# Fitting a nanobody to an EthD family reductase

How does a nanobody cover a greasy patch while also satisfying the polar groups around it? This site on an EthD family reductase mixes leucines, valines and prolines with histidine, asparagine, glutamate and glutamine. Burying hydrocarbon is favorable, but a polar group stripped of its water needs a new partner.

Every structure and outcome here is a computed prediction, untested by experiment.

Target: MKKGMIKLSVLYPNVDDATFNMDYYCDHHLPLVRSLLGDHCKGVEVEKGLAGLPPPDTPAPYIVCGHLFFDSMADLHVSVNANLEQMVGDIPNFTNVQPVVQIAEVVM

Starting nanobody: QVQLQESGGGLVQAGGSLRLSCTVSGRLYNFSTMGWFRQAAGKGREFVAAMGWATGTTYHTDSVKGRFTISKDSAKNTMYLQMNSLKPEDTAVYYCAHALFALYPDLEEDYINWGQGTQVTVSS

Here is the predicted structure of the unmutated complex.
């Protein structure tokens, strides 16, 4: 992870009755996203939520977190906007959850 | 697929009021932005007002601030533009628009779904 990169985080909250098809997400959705974004997308990280705090039984606040990395805000903006309808339109194929979206700068 | 339909345009005397409606079919997300743009004859399309769909946060261009109010009815999936104290300079075709990923409320390029427009004509 390089300082100064831009991260687009797509966080799927752990809401009541949430469903998430991880196989589709990893095997179909993320390959679609990488294909559409092409060389603008410099990396992908995906996490499965394990737990929240405090212990012992607090559920993870997010069931899945996906992260896309870009060299600049301009690279993010141009590539994402051009492909947004396809990428967002695929969401119902793997989850009933509306994601939380954040853009951040990597600082370390 | 989001589809947008404007209504409520017409002819009005200067100083009058109109309320435009934008009915949305299709899915809006918590991060969606809805906007109003307008285009006068022979001119480029310009930003009028926008709102975050979930947050209700609004932004208006300076020339309409205090006269135009953007609002919504979530139950009807409808956005409104209340236009008061209308001036001949407000004469234009008004478009509603939707953005899934808007970095700025007034950046036309971020809006990916557009209505067909409704004519507003303000006579002196």
């Amino acid at each position: 992870m390089k300082k100064g990169m831009i991260k687009l985080s797509v966080l799927y909250p752990n809401v009541d009755d949430a469903t998430f098809n991880m196989d589709y997400y990893c095997d179909h959705h993320l390959p679609l996203v990488r294909s559409l974004l092409g060389d603008h997308c410099k990396g992908v990280e995906v996490e499965k939520g394990l737990a929240g705090l405090p212990p012992p039984d607090t559920p993870a606040p997010y069931i899945v977190c996906g992260h896309l990395f870009f060299d600049s805000m301009a690279d993010l903006h141009v590539s994402v906007n051009a492909n947004l309808e396809q990428m967002v339109g695929d969401i119902p194929n793997f989850t009933n959850v509306q994601p939380v979206v954040q853009i951040a700068e990597v600082v370390m | 697929q989001v589809q947008l339909q404007e209504s409520g345009g017409g002819l009005v005397q200067a100083g009058g009021s109109l309320r435009l409606s934008c009915t949305v079919s299709g899915r809006l997300y918590n991060f969606s932005t809805m906007g109003w743009f307008r285009q006068a004859a022979g001119k480029g399309r310009e930003f009028v007002a926008a709102m975050g769909w979930a947050t209700g946060t609004t932004y208006h261009t300076d020339s309409v601030k205090g006269r135009f109010t953007i609002s919504k009815d979530s139950a009807k999936n409808t956005m409104y533009l209340q236009m008061n104290s209308l001036k001949p300079e407000d004469t234009a075709v008004y478009y509603c628009a939707h953005a899934l990923f808007a970095l700025y409320p007034d950046l036309e390029e971020d809006y990916i779904n557009w209505g067909q427009g409704t004519q507003v004509t303000v006579s002196s």

Numbering runs sequentially along each chain, without an antibody scheme. At the start, the binder's CDR1 loop meets target V88, Q98, P99 and V101, while CDR3 lies mainly along the target's helical stretch from M73 to V88. Each variant is made from the best design so far, the incumbent, and compared with it.

## L100->W/N113->H

Q: Can I order L100->W/N113->H without worrying about losing binding?

A: Yes, binding is predicted to improve, and this becomes the incumbent. In CDR3, W100 covers target L84 and V88 as leucine did, and H113 preserves the hydrogen bond to target E85. Binder Y29 also gains target I91 and P99, though binder I112 leaves target E85. The broad indole may bury the helix better, but neither mutation is tested alone.

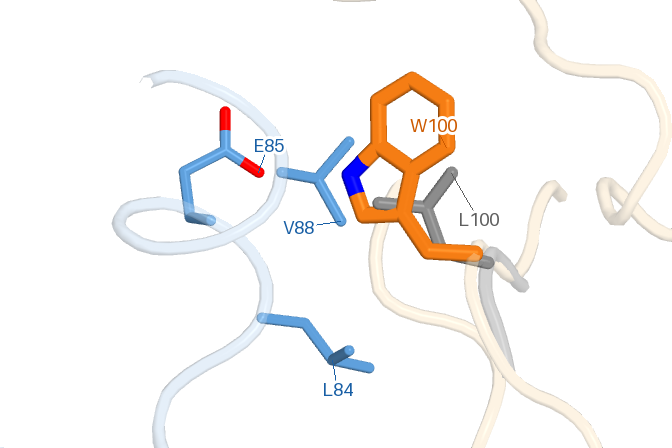
L100->W beside target L84, E85 and V88, with the old side chain gray, the new one orange and target residues blue. Throughout, dashed lines are the polar contacts of just the one model drawn; the description keeps to bonds found in a majority of the models.

## W100->N/F101->T

Q: Is it true that W100->N/F101->T would leave binding unaffected?

A: No, predicted binding drops sharply, and no reliable pose emerges. In the incumbent, W100 covers target L84 and V88, while F101 lies against target L76, V80, L84 and I103. Small polar side chains are probably poor partners for so much hydrocarbon.

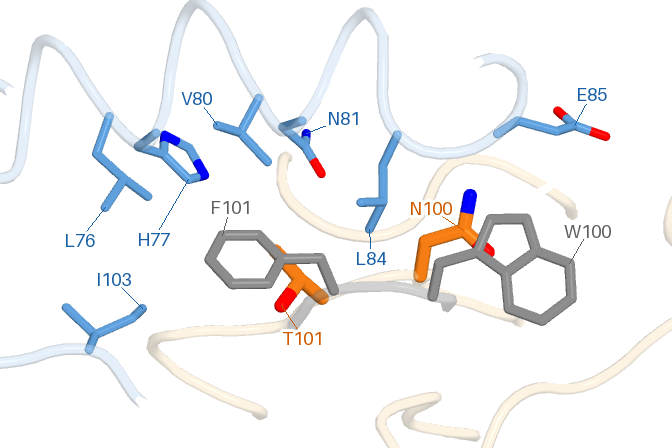
W100->N/F101->T with target L76, V80, L84 and I103.

## N30->E/L107->I

Q: After N30->E/L107->I, how well does this nanobody bind?

A: Less well than before, by prediction. In CDR1, E30 keeps the backbone hydrogen bond to target Q98 and packs against it, but loses asparagine's bond to the backbone of target P99. In CDR3, I107 gives up a faint touch on target H77, and D110 stops packing there. Either loop could be responsible.

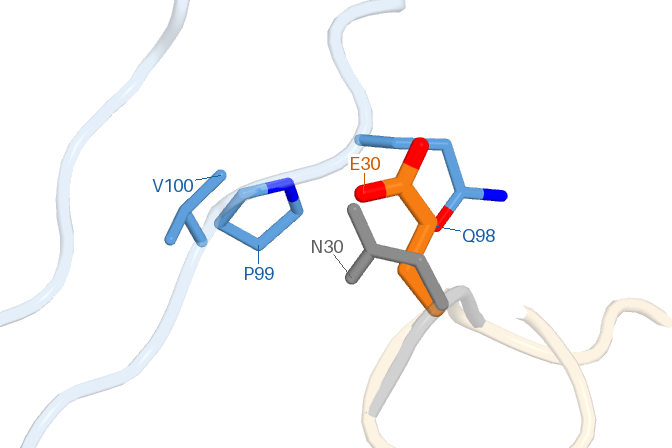
N30->E with target Q98, P99 and V100.

## L28->Y/F31->S

Q: Can I order L28->Y/F31->S without risking binding?

A: No, binding is expected to drop. Binder Y28 trades a backbone bond to target Q98 for a bond to the backbone of target T95, and spreads over target V88, I91, P92, Q98 and P99. Binder S31 keeps target V101 but loses P99. The new tyrosine contacts apparently cannot make up for the missing phenyl ring or the rearranged CDR1.

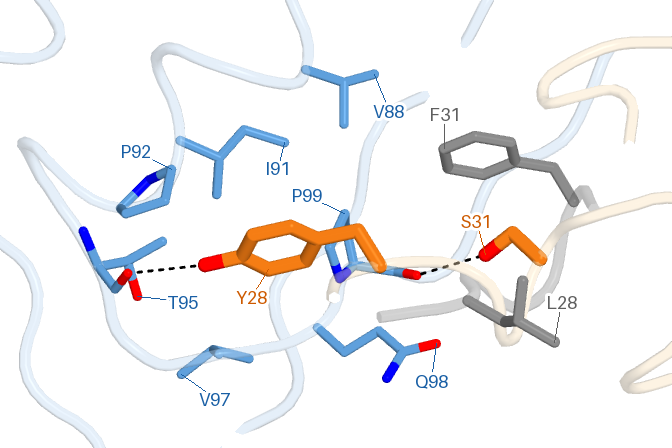
L28->Y/F31->S with target V88, I91, P92, T95, Q98 and P99, the old binder laid onto the new pose.

## L28->F/L103->I

Q: Is it true that L28->F/L103->I would make no difference to binding?

A: No, predicted binding rises, and both mutations carry forward. Binder F28 simply retains the backbone bond to target Q98. In CDR3, I103 adds target L76 to the M73 and H77 that leucine touched. Nearby, binder F101 gains target L8 and V101, and binder Y104 gains target H77. Isoleucine's branching may seat the loop better, although F28 could contribute too.

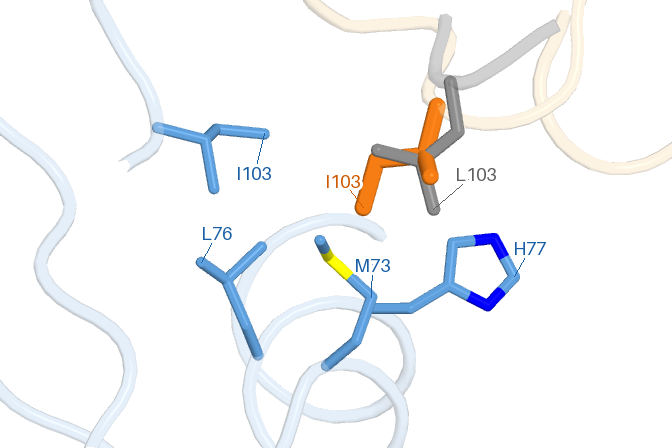
Binder L103->I with target M73, L76, H77 and I103.

## R27->H/L107->V

Q: After R27->H/L107->V, how well does the nanobody bind?

A: Probably less well, according to the prediction. In CDR1, R27 rests on target P92, and in CDR3, L107 grazes target H77. Neither replacement holds a steady contact, and binder F101, I103 and Y104 each lose some packing. The shorter side chains may lack the necessary reach.

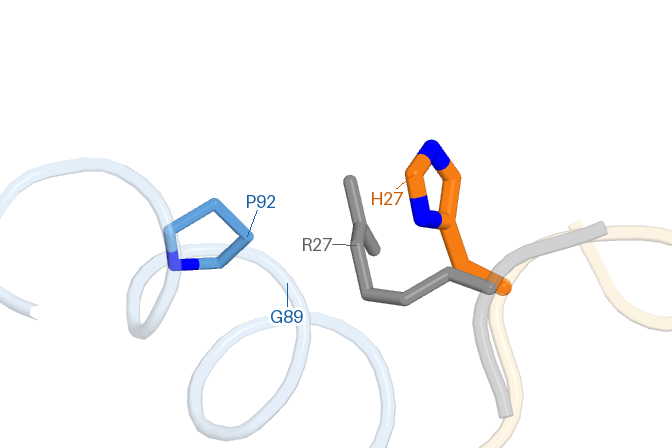
R27->H with target G89 and P92.

## R27->L/F101->M

Q: Can I order R27->L/F101->M without fear of weaker binding?

A: Yes, binding is expected to improve, making this the incumbent. Binder L27 keeps the contact with target P92, plausibly offering the proline ring hydrocarbon without an attached charge. Binder M101 retains target L76 and L84 and adds V80, but gives up target strand residues L8, V101 and I103. The contacts alone do not explain the gain.

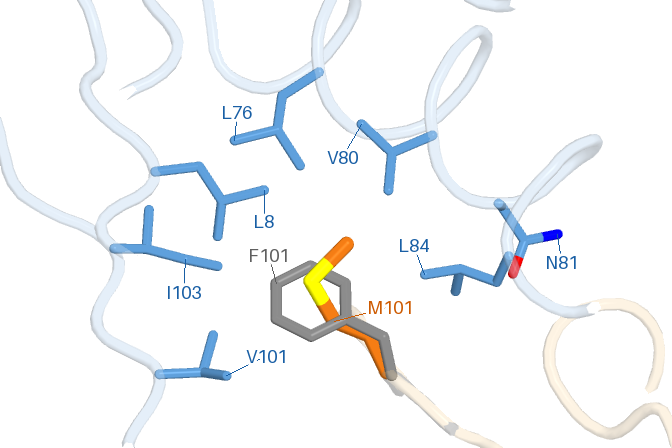
F101->M with target L8, L76, V80, L84, V101 and I103.

## N30->G/W100->L

Q: Is it true that N30->G/W100->L would leave binding as it is?

A: No, computed binding falls a long way. Binder G30 keeps the backbone bond to target Q98 but has no side chain to pack there. Binder L100 still covers target L84 and V88, yet cannot make the hydrogen bond to target E85 that tryptophan forms in this incumbent. Those losses, perhaps with glycine's flexibility, could loosen both loops.

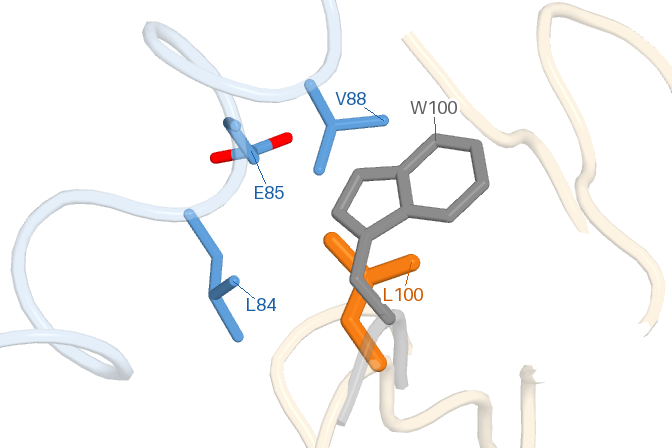
W100->L with target L84, E85 and V88.

## L27->M/N30->V

Q: After L27->M/N30->V, how well does this design bind?

A: Far less well, the prediction says, with no trustworthy pose to inspect. The incumbent's L27 touches target P92, and its N30 bonds through the backbone to target Q98. Valine branches close to the backbone and might disturb that geometry, but methionine may share the blame.

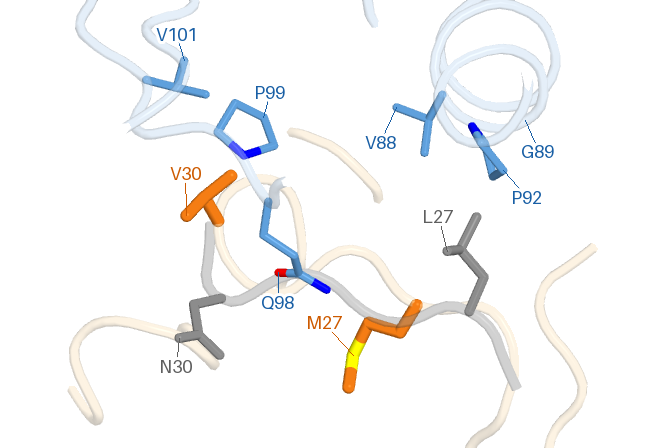
L27->M/N30->V with target P92, Q98 and P99.

## Y29->N/Y104->R

Q: Can I order Y29->N/Y104->R and count on keeping binding?

A: No, a large loss is predicted, and the nanobody's placement becomes uncertain. Binder Y29 normally spans target V88, I91, Q98 and P99, while binder Y104 leans on target H77. Asparagine is probably too small and polar for the first job, and arginine may replace the second ring poorly.

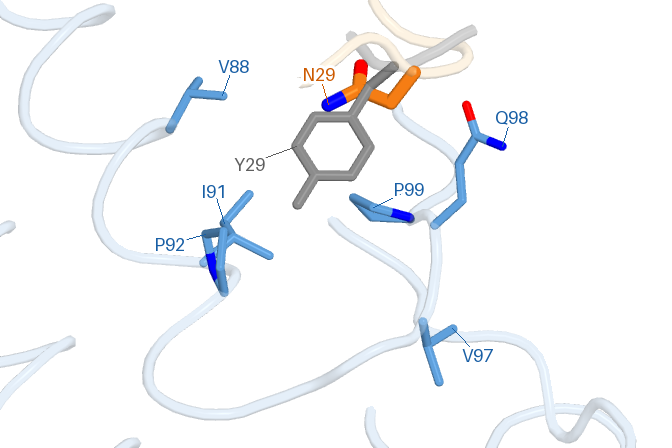
Y29->N with target V88, I91, Q98 and P99, the variant laid onto the earlier design's pose.

## Y29->E/F31->I

Q: Is it true that Y29->E/F31->I would leave binding unchanged?

A: No, modelled binding drops. Binder E29 exchanges tyrosine's packing for a backbone bond to target Q98, and binder I31 keeps target V88 and V101 but misses P99. CDR1 reshuffles: its F28 takes over target V88 and I91, while its L27 and N30 lose their contacts. That substitution by a neighboring ring may compensate only in part.

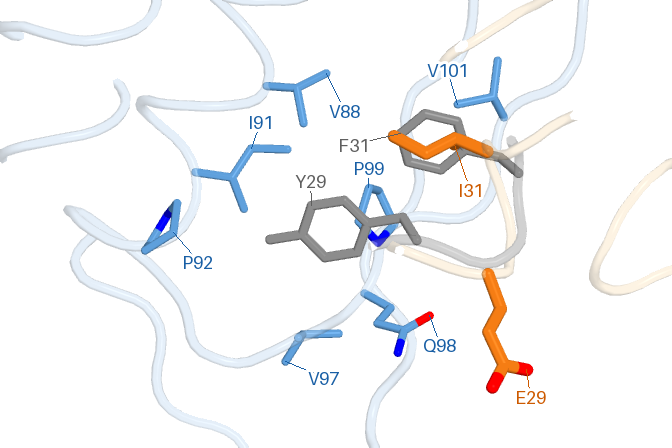
Y29->E/F31->I with target V88, I91, Q98, P99 and V101.

## Y104->L/D110->H

Q: After Y104->L/D110->H, how well does the nanobody hold on?

A: It is expected to bind less well. In CDR3, L104 lacks tyrosine's steady contact with target H77. Binder D110 hydrogen-bonds to target H77 and N81, whereas H110 merely brushes N81. A compact carboxylate seems better matched to these polar partners, though the lost ring may matter too.

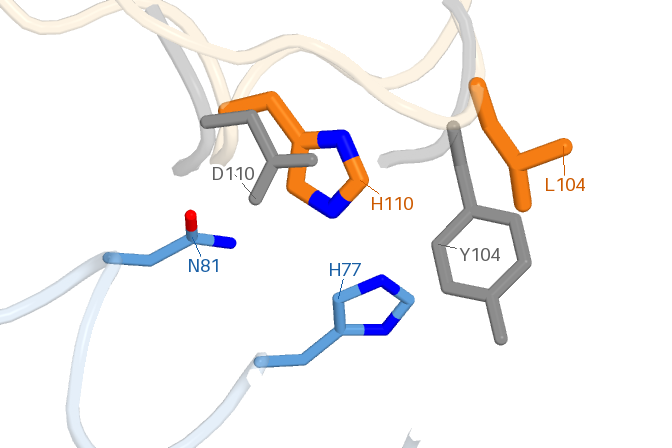
Y104->L/D110->H with target H77 and N81.

## M101->F/I103->L

Q: Can I order M101->F/I103->L without worrying about losing binding?

A: Yes, predicted binding holds about steady, though the incumbent stays. Binder F101 keeps target L76 and L84, exchanging target V80 for target H77 and I103. Binder L103 touches target M73 and H77 just as isoleucine does. Either hydrophobic pair appears to serve, which hints that R27->L mattered in the earlier gain without proving it.

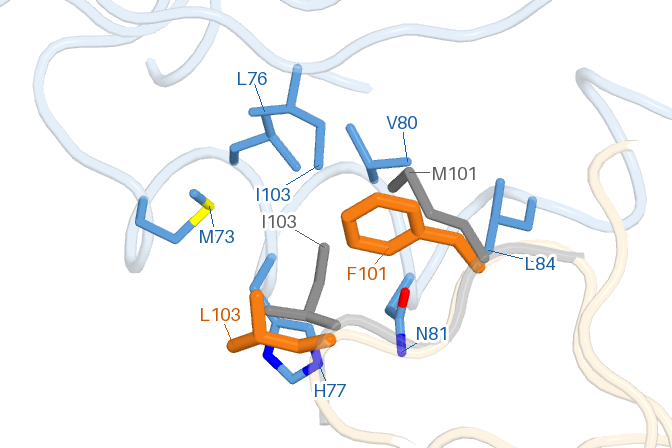
Binder M101->F/I103->L with target M73, L76, H77, V80, L84 and I103.

## F31->I/D110->Q

Q: Is it true that F31->I/D110->Q would have no effect on binding?

A: No, binding is predicted to fall steeply. Binder I31 again misses target P99, and binder Q110 lies against target H77 without hydrogen-bonding to it or to target N81. The pose shifts, with binder F28 replacing Y29 on target V88 and I91. Weakening both loops together may let the nanobody slide.

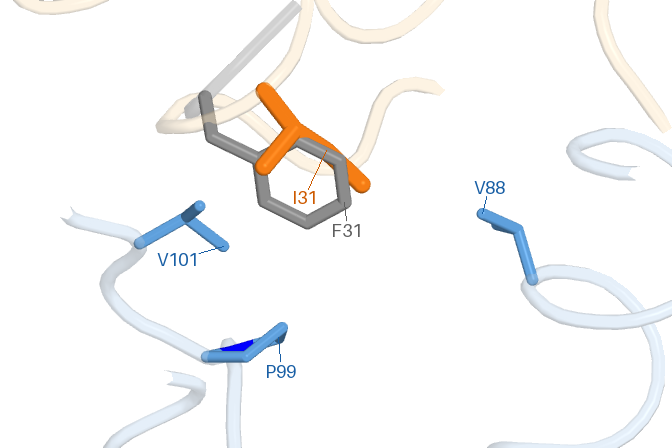
F31->I with target V88, P99 and V101.

## F28->L/D110->N

Q: After F28->L/D110->N, how well does this design bind?

A: Much less well in the computation, which settles on no dependable pose. The incumbent's F28 only skims target Q98, so suspicion falls on binder D110. Asparagine has nearly its shape but no charge, which could weaken the bonds to target H77 and N81. The paired mutation leaves that unproven.

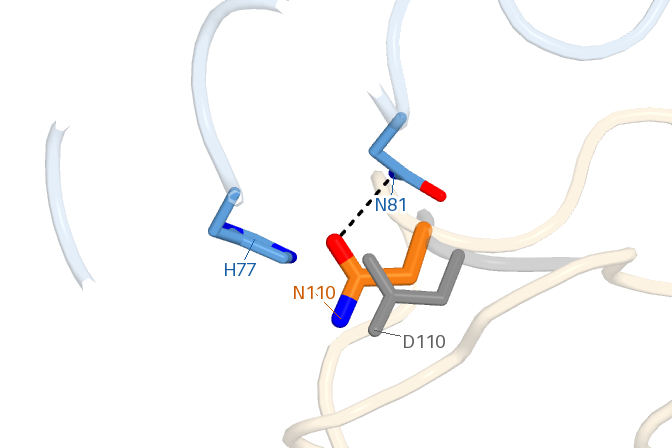
D110->N with target H77 and N81.

## F31->H/D110->M

Q: Can I order F31->H/D110->M without sacrificing binding?

A: No, expected binding is far weaker, and the complex cannot be placed with confidence. Histidine brings polarity where binder F31 meets target V88, P99 and V101. Methionine removes the carboxylate facing target H77 and N81. Each mutation plausibly mismatches its surroundings.

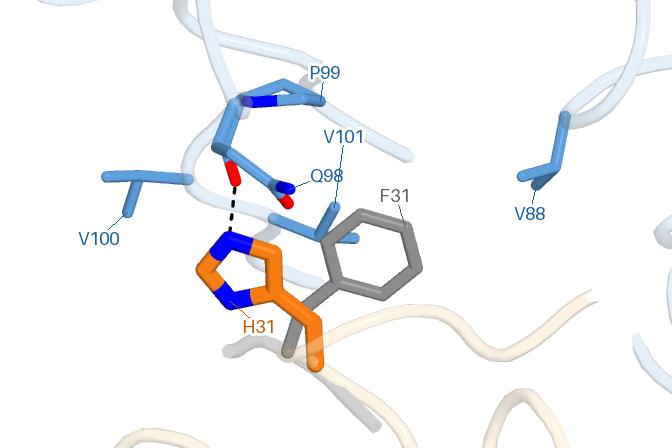
F31->H with target V88, Q98, P99 and V101.

## N30->L/L107->I

Q: Is it true that N30->L/L107->I would leave binding unaffected?

A: No, predicted binding drops greatly, leaving no credible pose. Binder L107 hardly reaches target H77, while binder N30 packs against target Q98 and bonds to it through the backbone. L107->I also accompanied N30->E, where the loss was smaller, suggesting that leucine suits position 30 less well than glutamate.

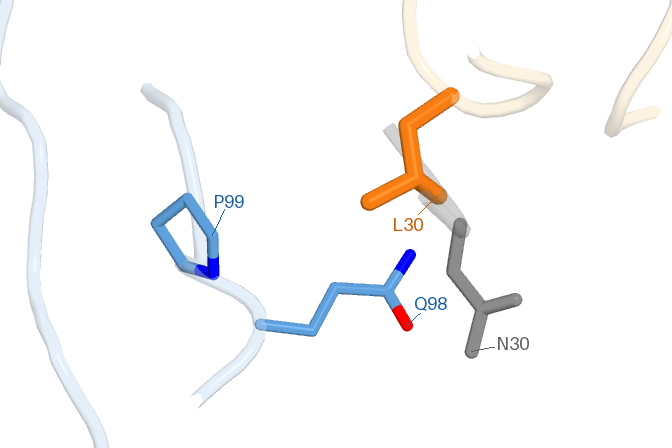
N30->L with target Q98 and P99.

## The resulting design

The best design carries R27->L/L28->F/L100->W/F101->M/L103->I/N113->H. Its predicted binding is far better than that of the starting nanobody, and its modelled interface is moderately confident.

Final nanobody: QVQLQESGGGLVQAGGSLRLSCTVSGLFYNFSTMGWFRQAAGKGREFVAAMGWATGTTYHTDSVKGRFTISKDSAKNTMYLQMNSLKPEDTAVYYCAHAWMAIYPDLEEDYIHWGQGTQVTVSS

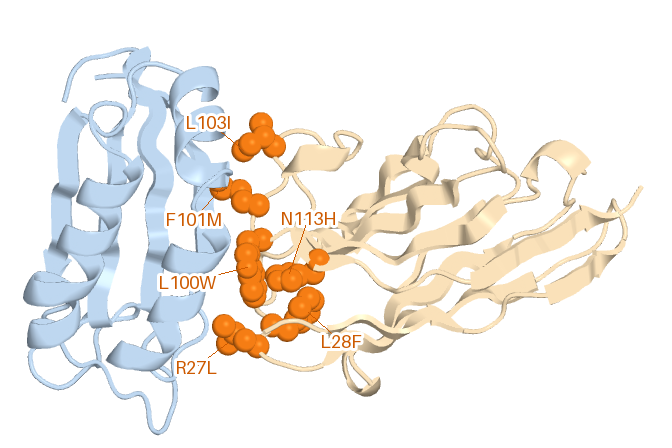
The whole final complex, with the target pale blue, the binder pale orange and the side chains that differ from the start as orange spheres.

## What this target wants

The predictions favor hydrophobic cover with well-placed polar partners beside it. Because the mutations come in pairs, preferences at single positions remain inferences.

In CDR3, they favor tryptophan at 100, covering target L84 and V88 within hydrogen-bonding reach of target E85, to which binder H113 also bonds. Methionine at 101 with isoleucine at 103, or phenylalanine with leucine, suits the surface around target M73, L76 and L84. Target H77 and N81 are best served by aspartate at binder 110, with binder Y104 resting against that histidine.

In CDR1, they favor aromatic Y29 and F31 over the patch around target V88 and P99, leucine at 27 against target P92, and asparagine at 30 beside target Q98.

They argue against small polar residues at binder 29, 31, 100 and 101, and against replacing binder N30 or D110, since every variant that does so is predicted to bind less well, even when the substitute has almost the same shape.